The target is a bacterial nucleotidyltransferase domain protein: MNAAMRDRQDIVNKIKESLVKVYNPSSIYIFVSYAWGTPDEDSDLDFAVIVPDSDLTMAERIRLSYKDLWGIGIPTDILVYTESEIQERLQYKSSLQYKIIHEGSKIYEAA

The starting antibody Fv, with its heavy (HC) and light (LC) chains each numbered sequentially, is: VH: QVQLQQSGPELVKPGASVKMSCKASGYRFVVYDIGWVKQRTGQGLEWIGEILAYNGQTYYNEKFKDKATLTADKSSNTAYMQLSSLTSEDSAVYFCARDVFGGGWFFDYWGQGTTVTVSS VL: DIELTQSPASLSASVGETVTITCRASGNINGNLAWYQQKQGKSPQLLVYKASNLADGVPSRFSGSGSGTQYSLKINSLQPEDFGSYYCQHLSYSLPYTFGGGTKLEIK

In silico complex, binder last:
């Protein structure tokens, strides 16, 4: 494993720890953006956070992480779904949510 | 409309503690940080710290981490600041403000301030 | 800690003049700077966020500019209601979110 891969893994771990603290989620996935391009040094990291339930809008959910991620200083894209929202969208194999679950990497799961 | 209503003035003795409040209305309290700012008479502004009511996450200026304790009560839409071991240096007006993100962070609405006077 | 140096500390100007207040950061804050106006005995009010964005309800005679470590607030055609104190604040990646020392603007 080269130094760049260790640095990337350290960054992902910092963001994961922040997201677990903020959301207390069921699971977290990392994935490539909708365009599925090759990431470069300036590319945003894409995270999908799955929580048991929420009465907040998607925009409100995402905002909860902004201050903590701001302090890390790395551009990061966050999506926050409930379990029911994910379950509903998994019926559609063309959906982003289906791609996240089946093609993304699960980096956290609650016990 | 957004409002931050702060508790009234406090006259306290050295060595005591004081707890002031900042009650929010007109927006969804749990999803925005509340920042706290100190201003001594005739002096500038000092950032004390911030709290996100959703999970109680706090961020402190190191200068104030042993002086100020920030808490929030989601059910009453109220943020609190407690100042401990008061000295004359703590005599000031204390503001709360809502910290918002619009491509960067800024304080868009401020409370009216709580005056703390520490005297023997 | 990132220090903010505001200049001048005080300023007198006539109605109709244009004034400029500067704010220099001791490190790069990437445009993460806000400007506030404070009238005597009142709480601060937001004028400008993210260096150059005018807050809602703020007259267009106010403008902010700058990048990196150098920032300015400009007030065109000064009005009597513009007297008071002005503060810059950085809200960059680095805590604490420090304020500048302030500029007291007096109208002749």
């Amino acid at each position: 494993m080269n130094a760049a891969m260790r640095d990337r893994q350290d960054i992902v771990n910092k963001i994961k720890e922040s997201l677990v603290k903020v959301y207390n989620p069921s699971s977290i996935y990392i994935f490539v953006s909708y365009a599925w391009g090759t990431p470069d040094e300036d590319s945003d990291l894409d995270f999908a956070v799955i929580v048991p339930d929420s009465d907040l809008t998607m925009a409100e959910r995402i905002r909860l992480s902004y201050k903590d991620l701001w302090g890390i200083g790395i551009p990061t894209d966050i999506l926050v779904y409930t379990e029911s929202e994910i379950q509903e969208r998994l019926q559609y194999k063309s959906s982003l949510q289906y791609k996240i679950i089946h093609e993304g990497s699960k980096i956290y799961e609650a016990a | 409309q957004v409002q931050l209503q702060q508790s009234g003035p406090e006259l306290v003795k050295p060595g005591a503690s004081v707890k002031m409040s900042c009650k929010a209305s007109g927006y969804r309290f749990v999803v925005y940080d509340i920042g706290w700012v100190k201003q001594r008479t005739g002096q500038g502004l000092e950032w004390i710290g911030e709290i996100l009511a959703y999970n109680g996450q706090t961020y402190y200026n190191e200068k104030f981490k042993d002086k100020a304790t920030l808490t929030a009560d989601k059910s009453s839409n109220t943020a609190y600041m407690q100042l401990s071991s008061l000295t004359s240096e703590d005599s000031a007006v204390y503001f709360c403000a809502r910290d918002v993100f619009g491509g960067g962070w800024f304080f868009d609405y401020w409370g009216q301030g709580t005056t703390v006077t520490v005297s023997s | 800690d990132i220090e903010l140096t505001q200049s001048p500390a005080s300023l007198s100007a006539s109605v109709g003049e244009t004034v400029t207040i500067t704010c220099r950061a001791s490190g790069n804050i990437n445009g993460n700077l806000a400007w506030y106006q404070q009238k005597q005995g009142k709480s601060p009010q937001l004028l400008v966020y993210k260096a150059s964005n005018l807050a809602d309800g703020v007259p267009s005679r106010f403008s902010g500019s700058g990048s990196g470590t150098q920032y300015s607030l400009k007030i065109n055609s000064l009005q009597p209601e513009d007297f008071g104190s002005y503060y810059c604040q950085h809200l960059s990646y680095s805590l604490p979110y420090t304020f500048g020392g302030g500029t007291k603007l007096e109208i002749k």

All structures and binding effects here are predictions from modelled interfaces, not measurements.

Q: What happens with HC Asp33Tyr and LC Tyr93Ser? The aspartate grazes target Lys67, while the old tyrosine rests on target Trp70 and Gly73.

A: The variant ranks higher and becomes the parent sequence. HC Tyr33 packs against target Lys67, which gains a hydrogen bond from LC Tyr97. LC Ser93 still meets target Trp70, although LC Asn32 loses its packing there, and LC Leu91 and Ser92 their backbone hydrogen bonds. A ring against lysine's long hydrocarbon stem may outweigh those losses, but neither change is tested alone.

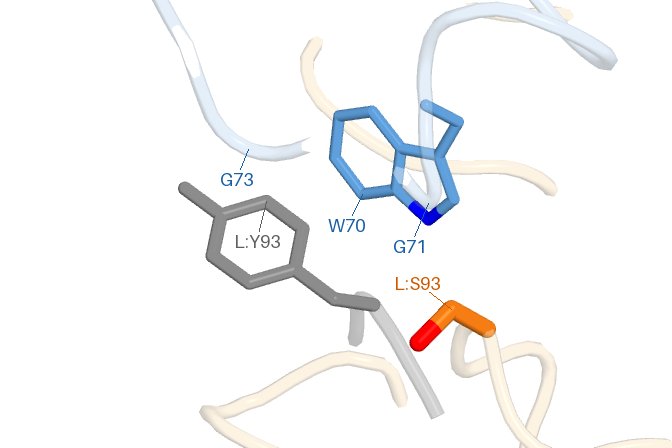
LC Tyr93Ser is shown with the old side chain gray, the new one orange, and target Trp70, Gly71 and Gly73 blue. In every panel, a dashed line is a polar contact in that particular model; the text counts only contacts that most of the models share.

Q: What about HC Tyr32Trp and LC Tyr97Ile? The first tyrosine brushes target Arg63, and the second hydrogen-bonds to target Lys67.

A: This pair ranks far lower, with no reliable pose. Added bulk or the lost LC ring could be responsible.

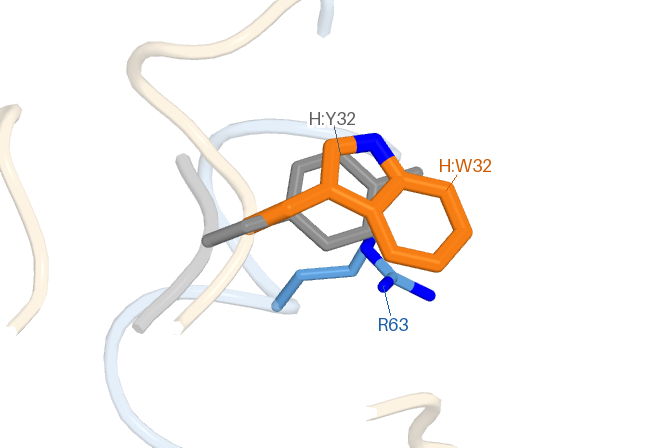
HC Tyr32Trp appears beside target Arg63.

Q: How do HC Tyr33Asp, Leu52Trp, Tyr54Gln and Phe101Trp fare? The old residues cover, in order, target Lys67, Leu64, the Leu56/Leu64 patch and the Tyr66/Trp70 pair.

A: They come out far behind in the prediction, and the antibody cannot be placed with confidence. Removing two rings while enlarging two other side chains plausibly spoils the fit.

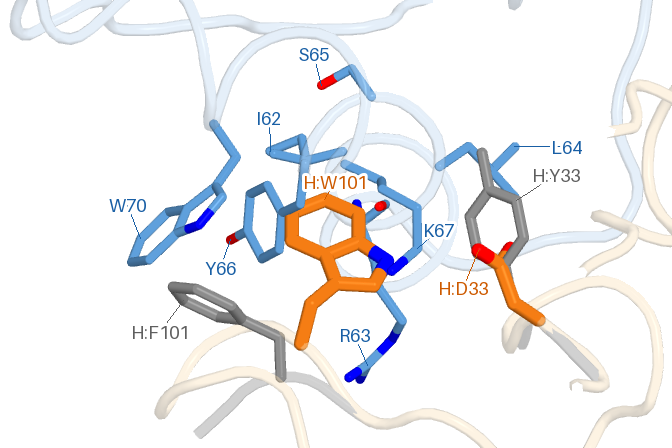
HC Phe101Trp and Tyr33Asp are laid onto the earlier pose near target Tyr66, Lys67 and Trp70.

Q: What follows from HC Arg28Tyr, Asp99Glu and Gly103Ser with LC Ser93Asp? The first two positions form salt bridges with target Glu60 and Lys67, respectively, and the others border target Trp70.

A: The set is computed to be strongly unfavorable. Its pose is uncertain, but tyrosine cannot replace arginine's charge, which may contribute.

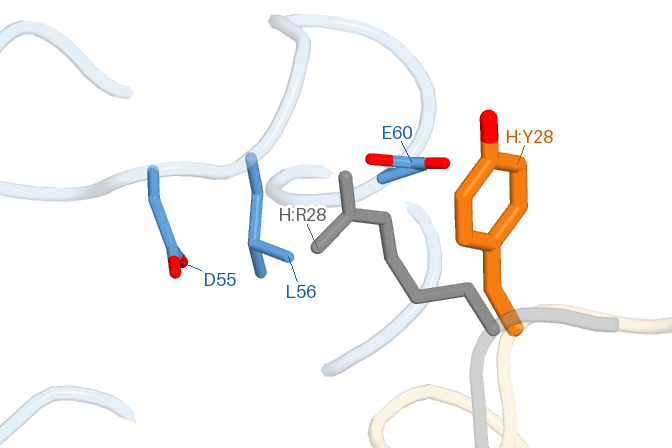
HC Arg28Tyr is drawn with target Asp55, Leu56 and Glu60.

Q: And HC Val31Tyr with HC Tyr32Ala? The valine lies against target Leu56 and Leu64, and the tyrosine skims target Arg63.

A: The variant ranks much lower and yields no dependable structure. A large ring may not fit the valine's space.

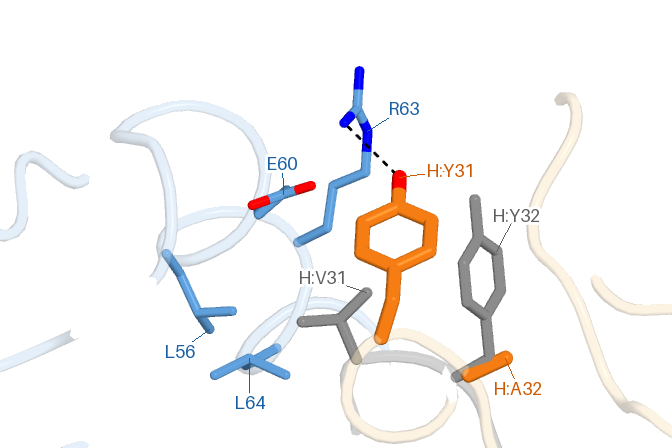
HC Val31Tyr and Tyr32Ala appear with target Leu56, Glu60, Arg63 and Leu64.

Q: Where do HC Tyr33Leu, Tyr54Arg and Gly104Phe with LC Asn32Thr land? The tyrosines cover target Lys67 and the leucine patch, while the other two lightly touch target Trp70.

A: Far behind in the prediction, without a settled pose. Putting a charge against leucines is one possible cost.

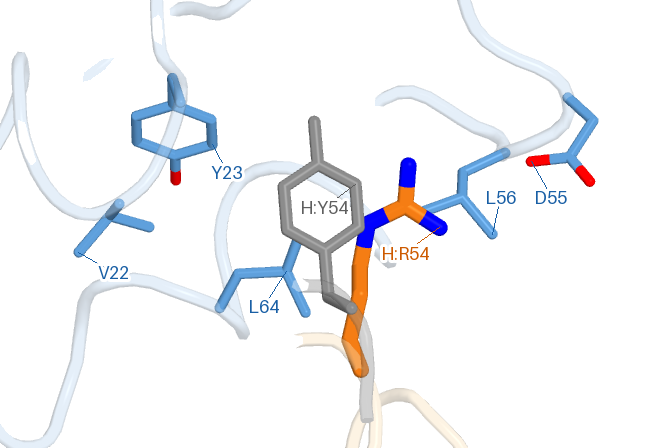
HC Tyr54Arg is shown near target Asp55, Leu56 and Leu64.

Q: What do HC Gly104Pro and LC Ser92Arg do? Both old residues sit at the fringe of target Trp70.

A: Together they rank far lower. No trustworthy contacts emerge, though these loops may need small or flexible residues.

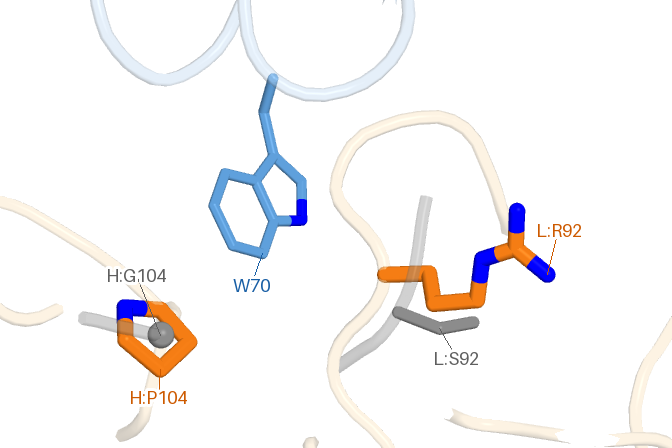
LC Ser92Arg and HC Gly104Pro are overlaid on the earlier pose beside target Trp70.

Q: How about HC Tyr54Phe, Gln57Phe, Tyr59Asp and Gly104Phe? The old residues meet the target's leucine patch, Lys21, Lys67 and, faintly, Trp70, and the middle two hydrogen-bond to target Asp68.

A: These changes are computed to be highly unfavorable, leaving the pose unresolved. The new aspartate might repel target Asp68, which also loses both bonding side chains.

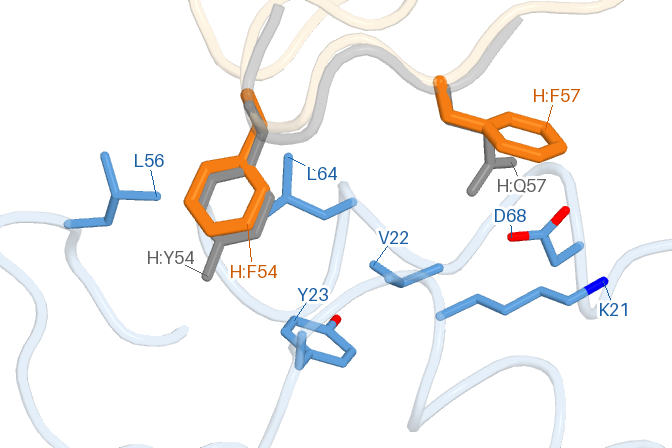
HC Tyr54Phe and Gln57Phe appear with target Lys21, Leu56, Leu64 and Asp68.

Q: What comes of HC Val31Ile and LC Tyr97Gln? The valine touches target Leu56 and Leu64, and the tyrosine bonds to target Lys67.

A: The pair ranks lower. HC Ile31 additionally reaches target Glu60 and Arg63, and gains elsewhere include a salt bridge from HC Arg28 to target Asp55. However, LC Gln97 hardly reaches target Lys67, and HC Gln57 loses its bond to target Asp68. The ring beside the lysine may matter more than the added contacts.

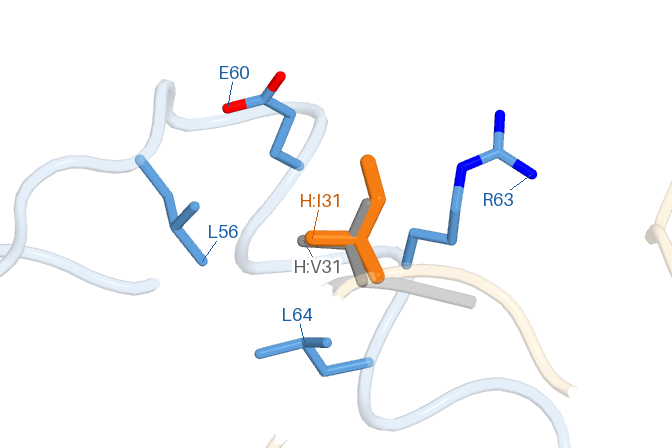
HC Val31Ile is drawn among target Leu56, Glu60, Arg63 and Leu64.

Q: What if HC Val31Ile comes with HC Tyr54Leu, HC Gln57Thr and LC Tyr97His? The first two positions cover the target's leucines, the third meets its Lys21 and Asp68, and the fourth its Lys67.

A: The prediction puts this variant far behind. With no credible pose, contacts cannot explain why.

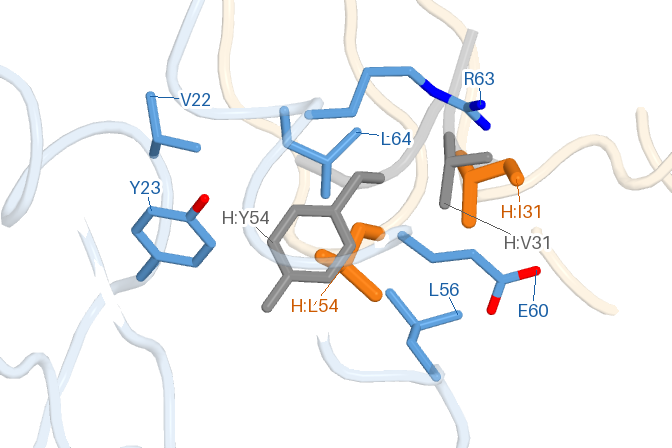
HC Val31Ile and Tyr54Leu appear near target Leu56, Glu60 and Leu64.

Q: How do HC Gln57Asp and Phe101Gly compare with the parent sequence? The glutamine contacts target Lys21 and Asp68, and the phenylalanine leans on target Tyr66 and Trp70.

A: They rank far lower, and the binding geometry is unclear. Glycine probably leaves the target's aromatic pair partly uncovered, and aspartate may repel its Asp68.

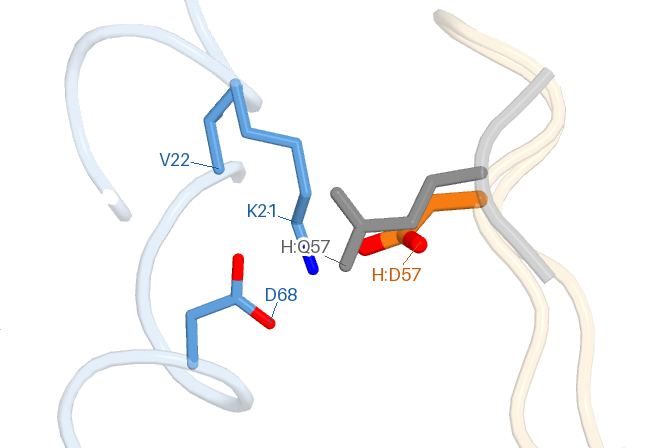
HC Gln57Asp is shown with target Lys21, Val22 and Asp68.

Q: What about HC Glu50Tyr, Gln57Asn and Tyr59Leu with LC Ser93Ala? The glutamate pairs with target Lys67, the next two bond to target Asp68, and the serine touches target Trp70.

A: The variant ranks about level, so the parent sequence stays. HC Tyr50 packs against target Lys67, HC Asn57 hydrogen-bonds to target Lys21 and Asp68, and HC Tyr33 bonds to target Leu64's backbone. HC Leu59 and LC Ala93 make little contact, so gains and losses may cancel.

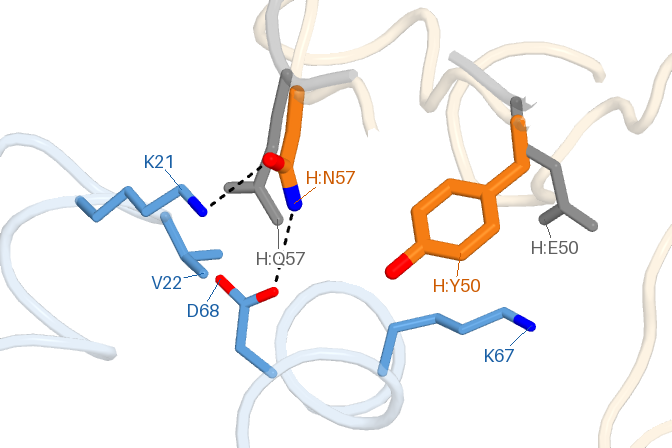
HC Gln57Asn and Glu50Tyr appear with target Lys21, Lys67 and Asp68.

Q: Where do HC Tyr33Phe and Glu50Phe lead? Both old residues engage target Lys67, by packing and by a salt bridge, respectively.

A: The pair is computed to be unfavorable. Both new rings touch the lysine, but HC Tyr59 no longer packs there. Surrounding a charge with nonpolar rings while removing an acidic partner is a likely cost.

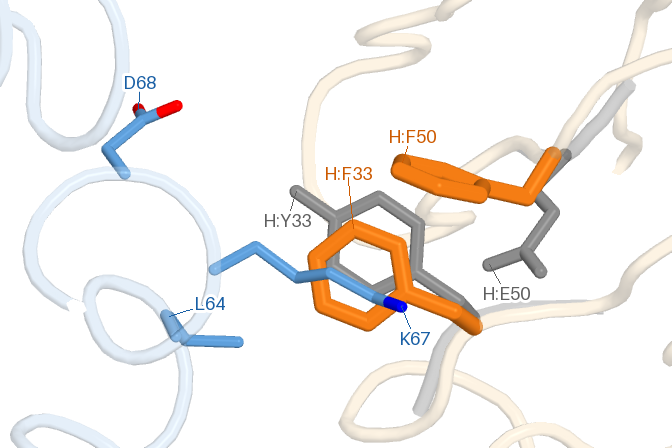
HC Tyr33Phe and Glu50Phe are drawn with target Leu64, Lys67 and Asp68.

Q: What is the effect of HC Leu52Met, Ala53Pro and Gly102Ser with LC Tyr97Phe? The leucine touches target Leu64, the tyrosine bonds to target Lys67, and the others make no lasting contact.

A: This variant comes out ahead in the prediction and is the new parent sequence. HC Met52 stays on target Leu64, and LC Phe97 packs against target Lys67. HC Tyr33 now hydrogen-bonds to the backbone of both, and HC Tyr54 to target Asp55, while some contacts fade, including HC Gln57's bond to target Asp68. HC Pro53 and Ser102 remain off the target but might reshape their loops. No single change can take the credit.

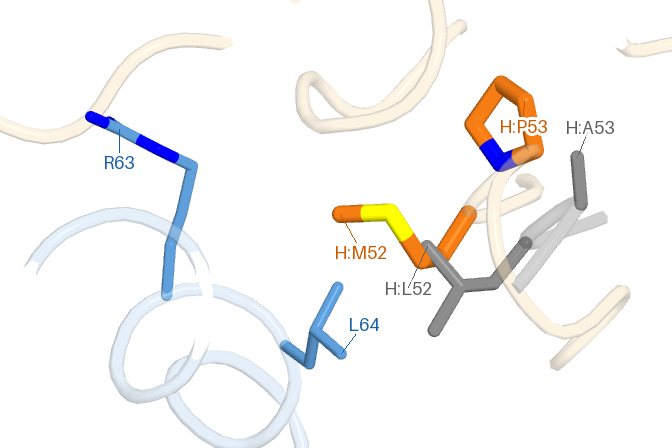
HC Leu52Met and Ala53Pro appear beside target Arg63 and Leu64.

Q: How do HC Tyr33His and Gln57Tyr fare? The old tyrosine makes those backbone bonds and lies along target Lys67, and the glutamine rests on target Lys21.

A: They rank lower. Each new residue keeps its lysine contact, but histidine lacks the backbone bonds, perhaps because its reach is shorter.

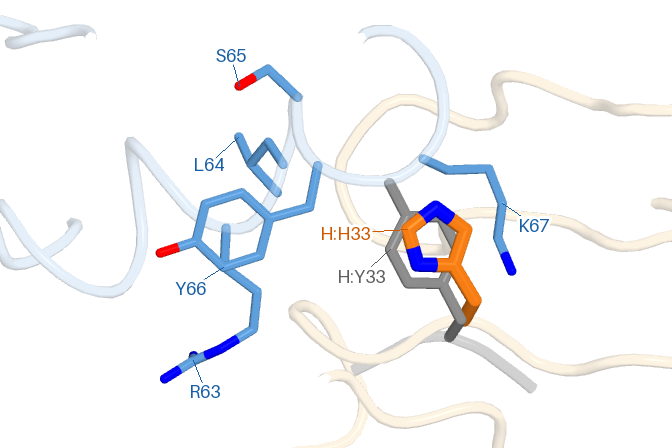
HC Tyr33His is shown with target Leu64, Ser65, Tyr66 and Lys67.

Q: And HC Val30Arg with HC Gln57Leu? The valine has no consistent target contact, and the glutamine touches target Lys21.

A: The pair is computed to be favorable, and both changes join the parent sequence. HC Arg30 forms a salt bridge with target Asp55, while HC Leu57 covers target Lys21 and Val22. The charge pairing, the wider nonpolar contact or both could explain it.

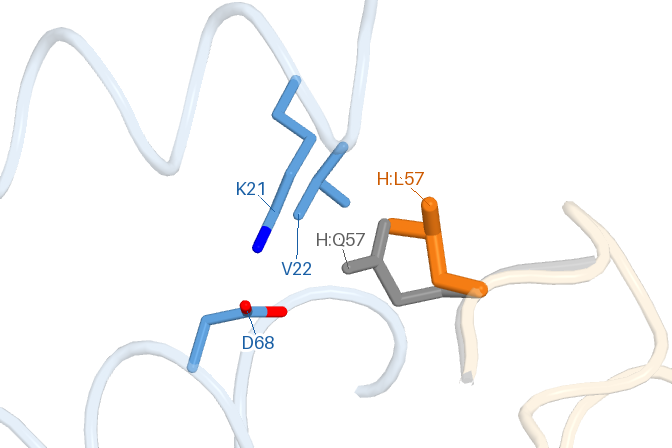
HC Gln57Leu appears with target Lys21, Val22 and Asp68.

Q: What happens with HC Tyr32Asn, Tyr54Arg, Tyr59Gly and Asp99Asn? In order, the old residues engage the target's Arg63, its Asp55 and leucines, its Lys67 and Asp68, and Lys67 again.

A: The variant falls far behind in the prediction, with no convincing pose. Losing three rings and a salt bridge probably removes too much.

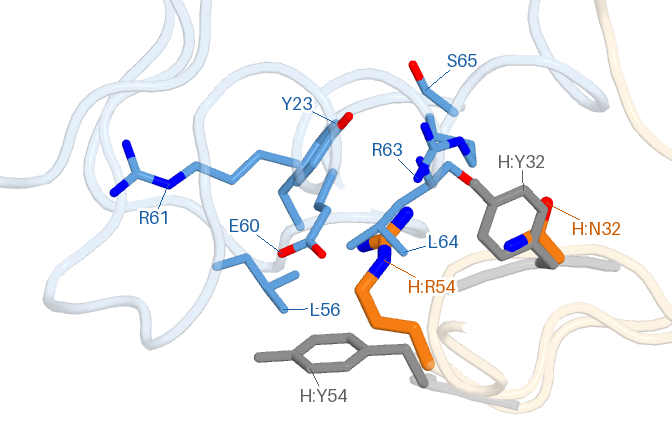
HC Tyr54Arg and Tyr32Asn are placed on the earlier pose near target Leu56, Arg63 and Leu64.

Q: What do HC Arg28Asn and Trp105Arg do? The old arginine pairs with target Glu60, and the tryptophan spans target Tyr66, Lys67 and Trp70.

A: They rank far lower. HC Asn28 offers target Glu60 only a hydrogen bond, and HC Arg105 reaches only target Trp70. HC Tyr33's bond to target Lys67's backbone and LC Ser92's backbone bond to target Trp70 also go. Lost aromatic packing and the missing salt bridge are likely contributors.

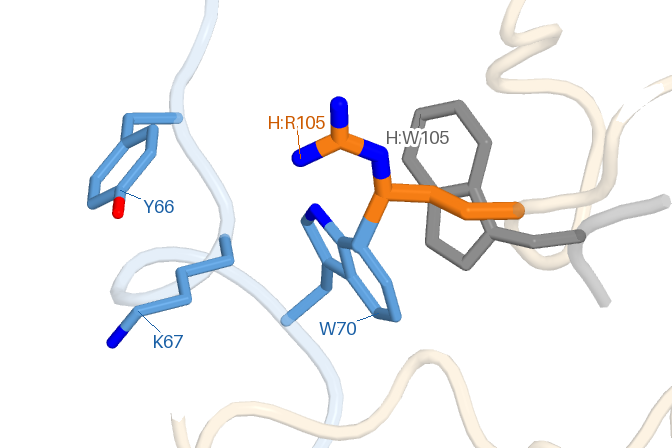
HC Trp105Arg is drawn with target Tyr66, Lys67 and Trp70.

The best design carries HC Val30Arg, Asp33Tyr, Leu52Met, Ala53Pro, Gln57Leu and Gly102Ser, plus LC Tyr93Ser and Tyr97Phe. It ranks far higher than the start, with a moderately confident predicted interface: VH: QVQLQQSGPELVKPGASVKMSCKASGYRFRVYYIGWVKQRTGQGLEWIGEIMPYNGLTYYNEKFKDKATLTADKSSNTAYMQLSSLTSEDSAVYFCARDVFSGGWFFDYWGQGTTVTVSS VL: DIELTQSPASLSASVGETVTITCRASGNINGNLAWYQQKQGKSPQLLVYKASNLADGVPSRFSGSGSGTQYSLKINSLQPEDFGSYYCQHLSSSLPFTFGGGTKLEIK

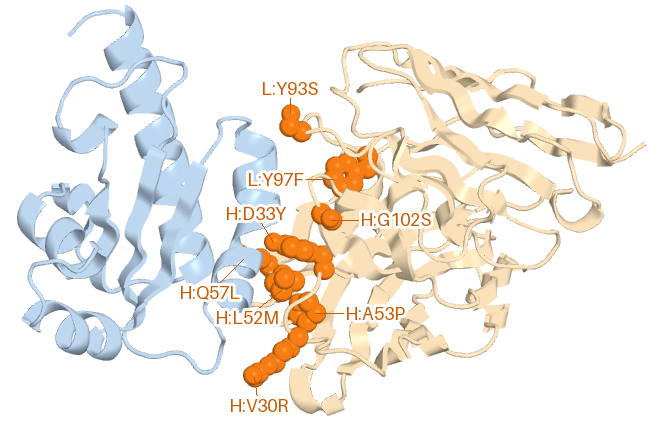
The whole final complex shows the target in pale blue, the binder in pale orange and the changed side chains as orange spheres.

The predictions favor enclosing target Lys67 with both acids and rings: HC Glu50 and Asp99 for its charge, and HC Tyr33, Tyr59 and Trp105 for its stem. Those tyrosines also hydrogen-bond to the target's backbone and Asp68. Target Tyr66 and Trp70 suit the aromatic HC Phe101 and Trp105, with small residues at HC 104 and LC 92 and 93. The target's leucine patch takes HC Val31, Met52 and Tyr54, and its Lys21 and Val22 take HC Leu57. Arginines at HC 28 and 30 complement target Glu60 and Asp55.

Since the changes all come in groups, these preferences are inferences. The predictions generally favor keeping tyrosine or phenylalanine at LC 97, and they disfavor stripping interface rings, crowding target Trp70, or placing charge against the target's leucines or an acid beside its Asp68.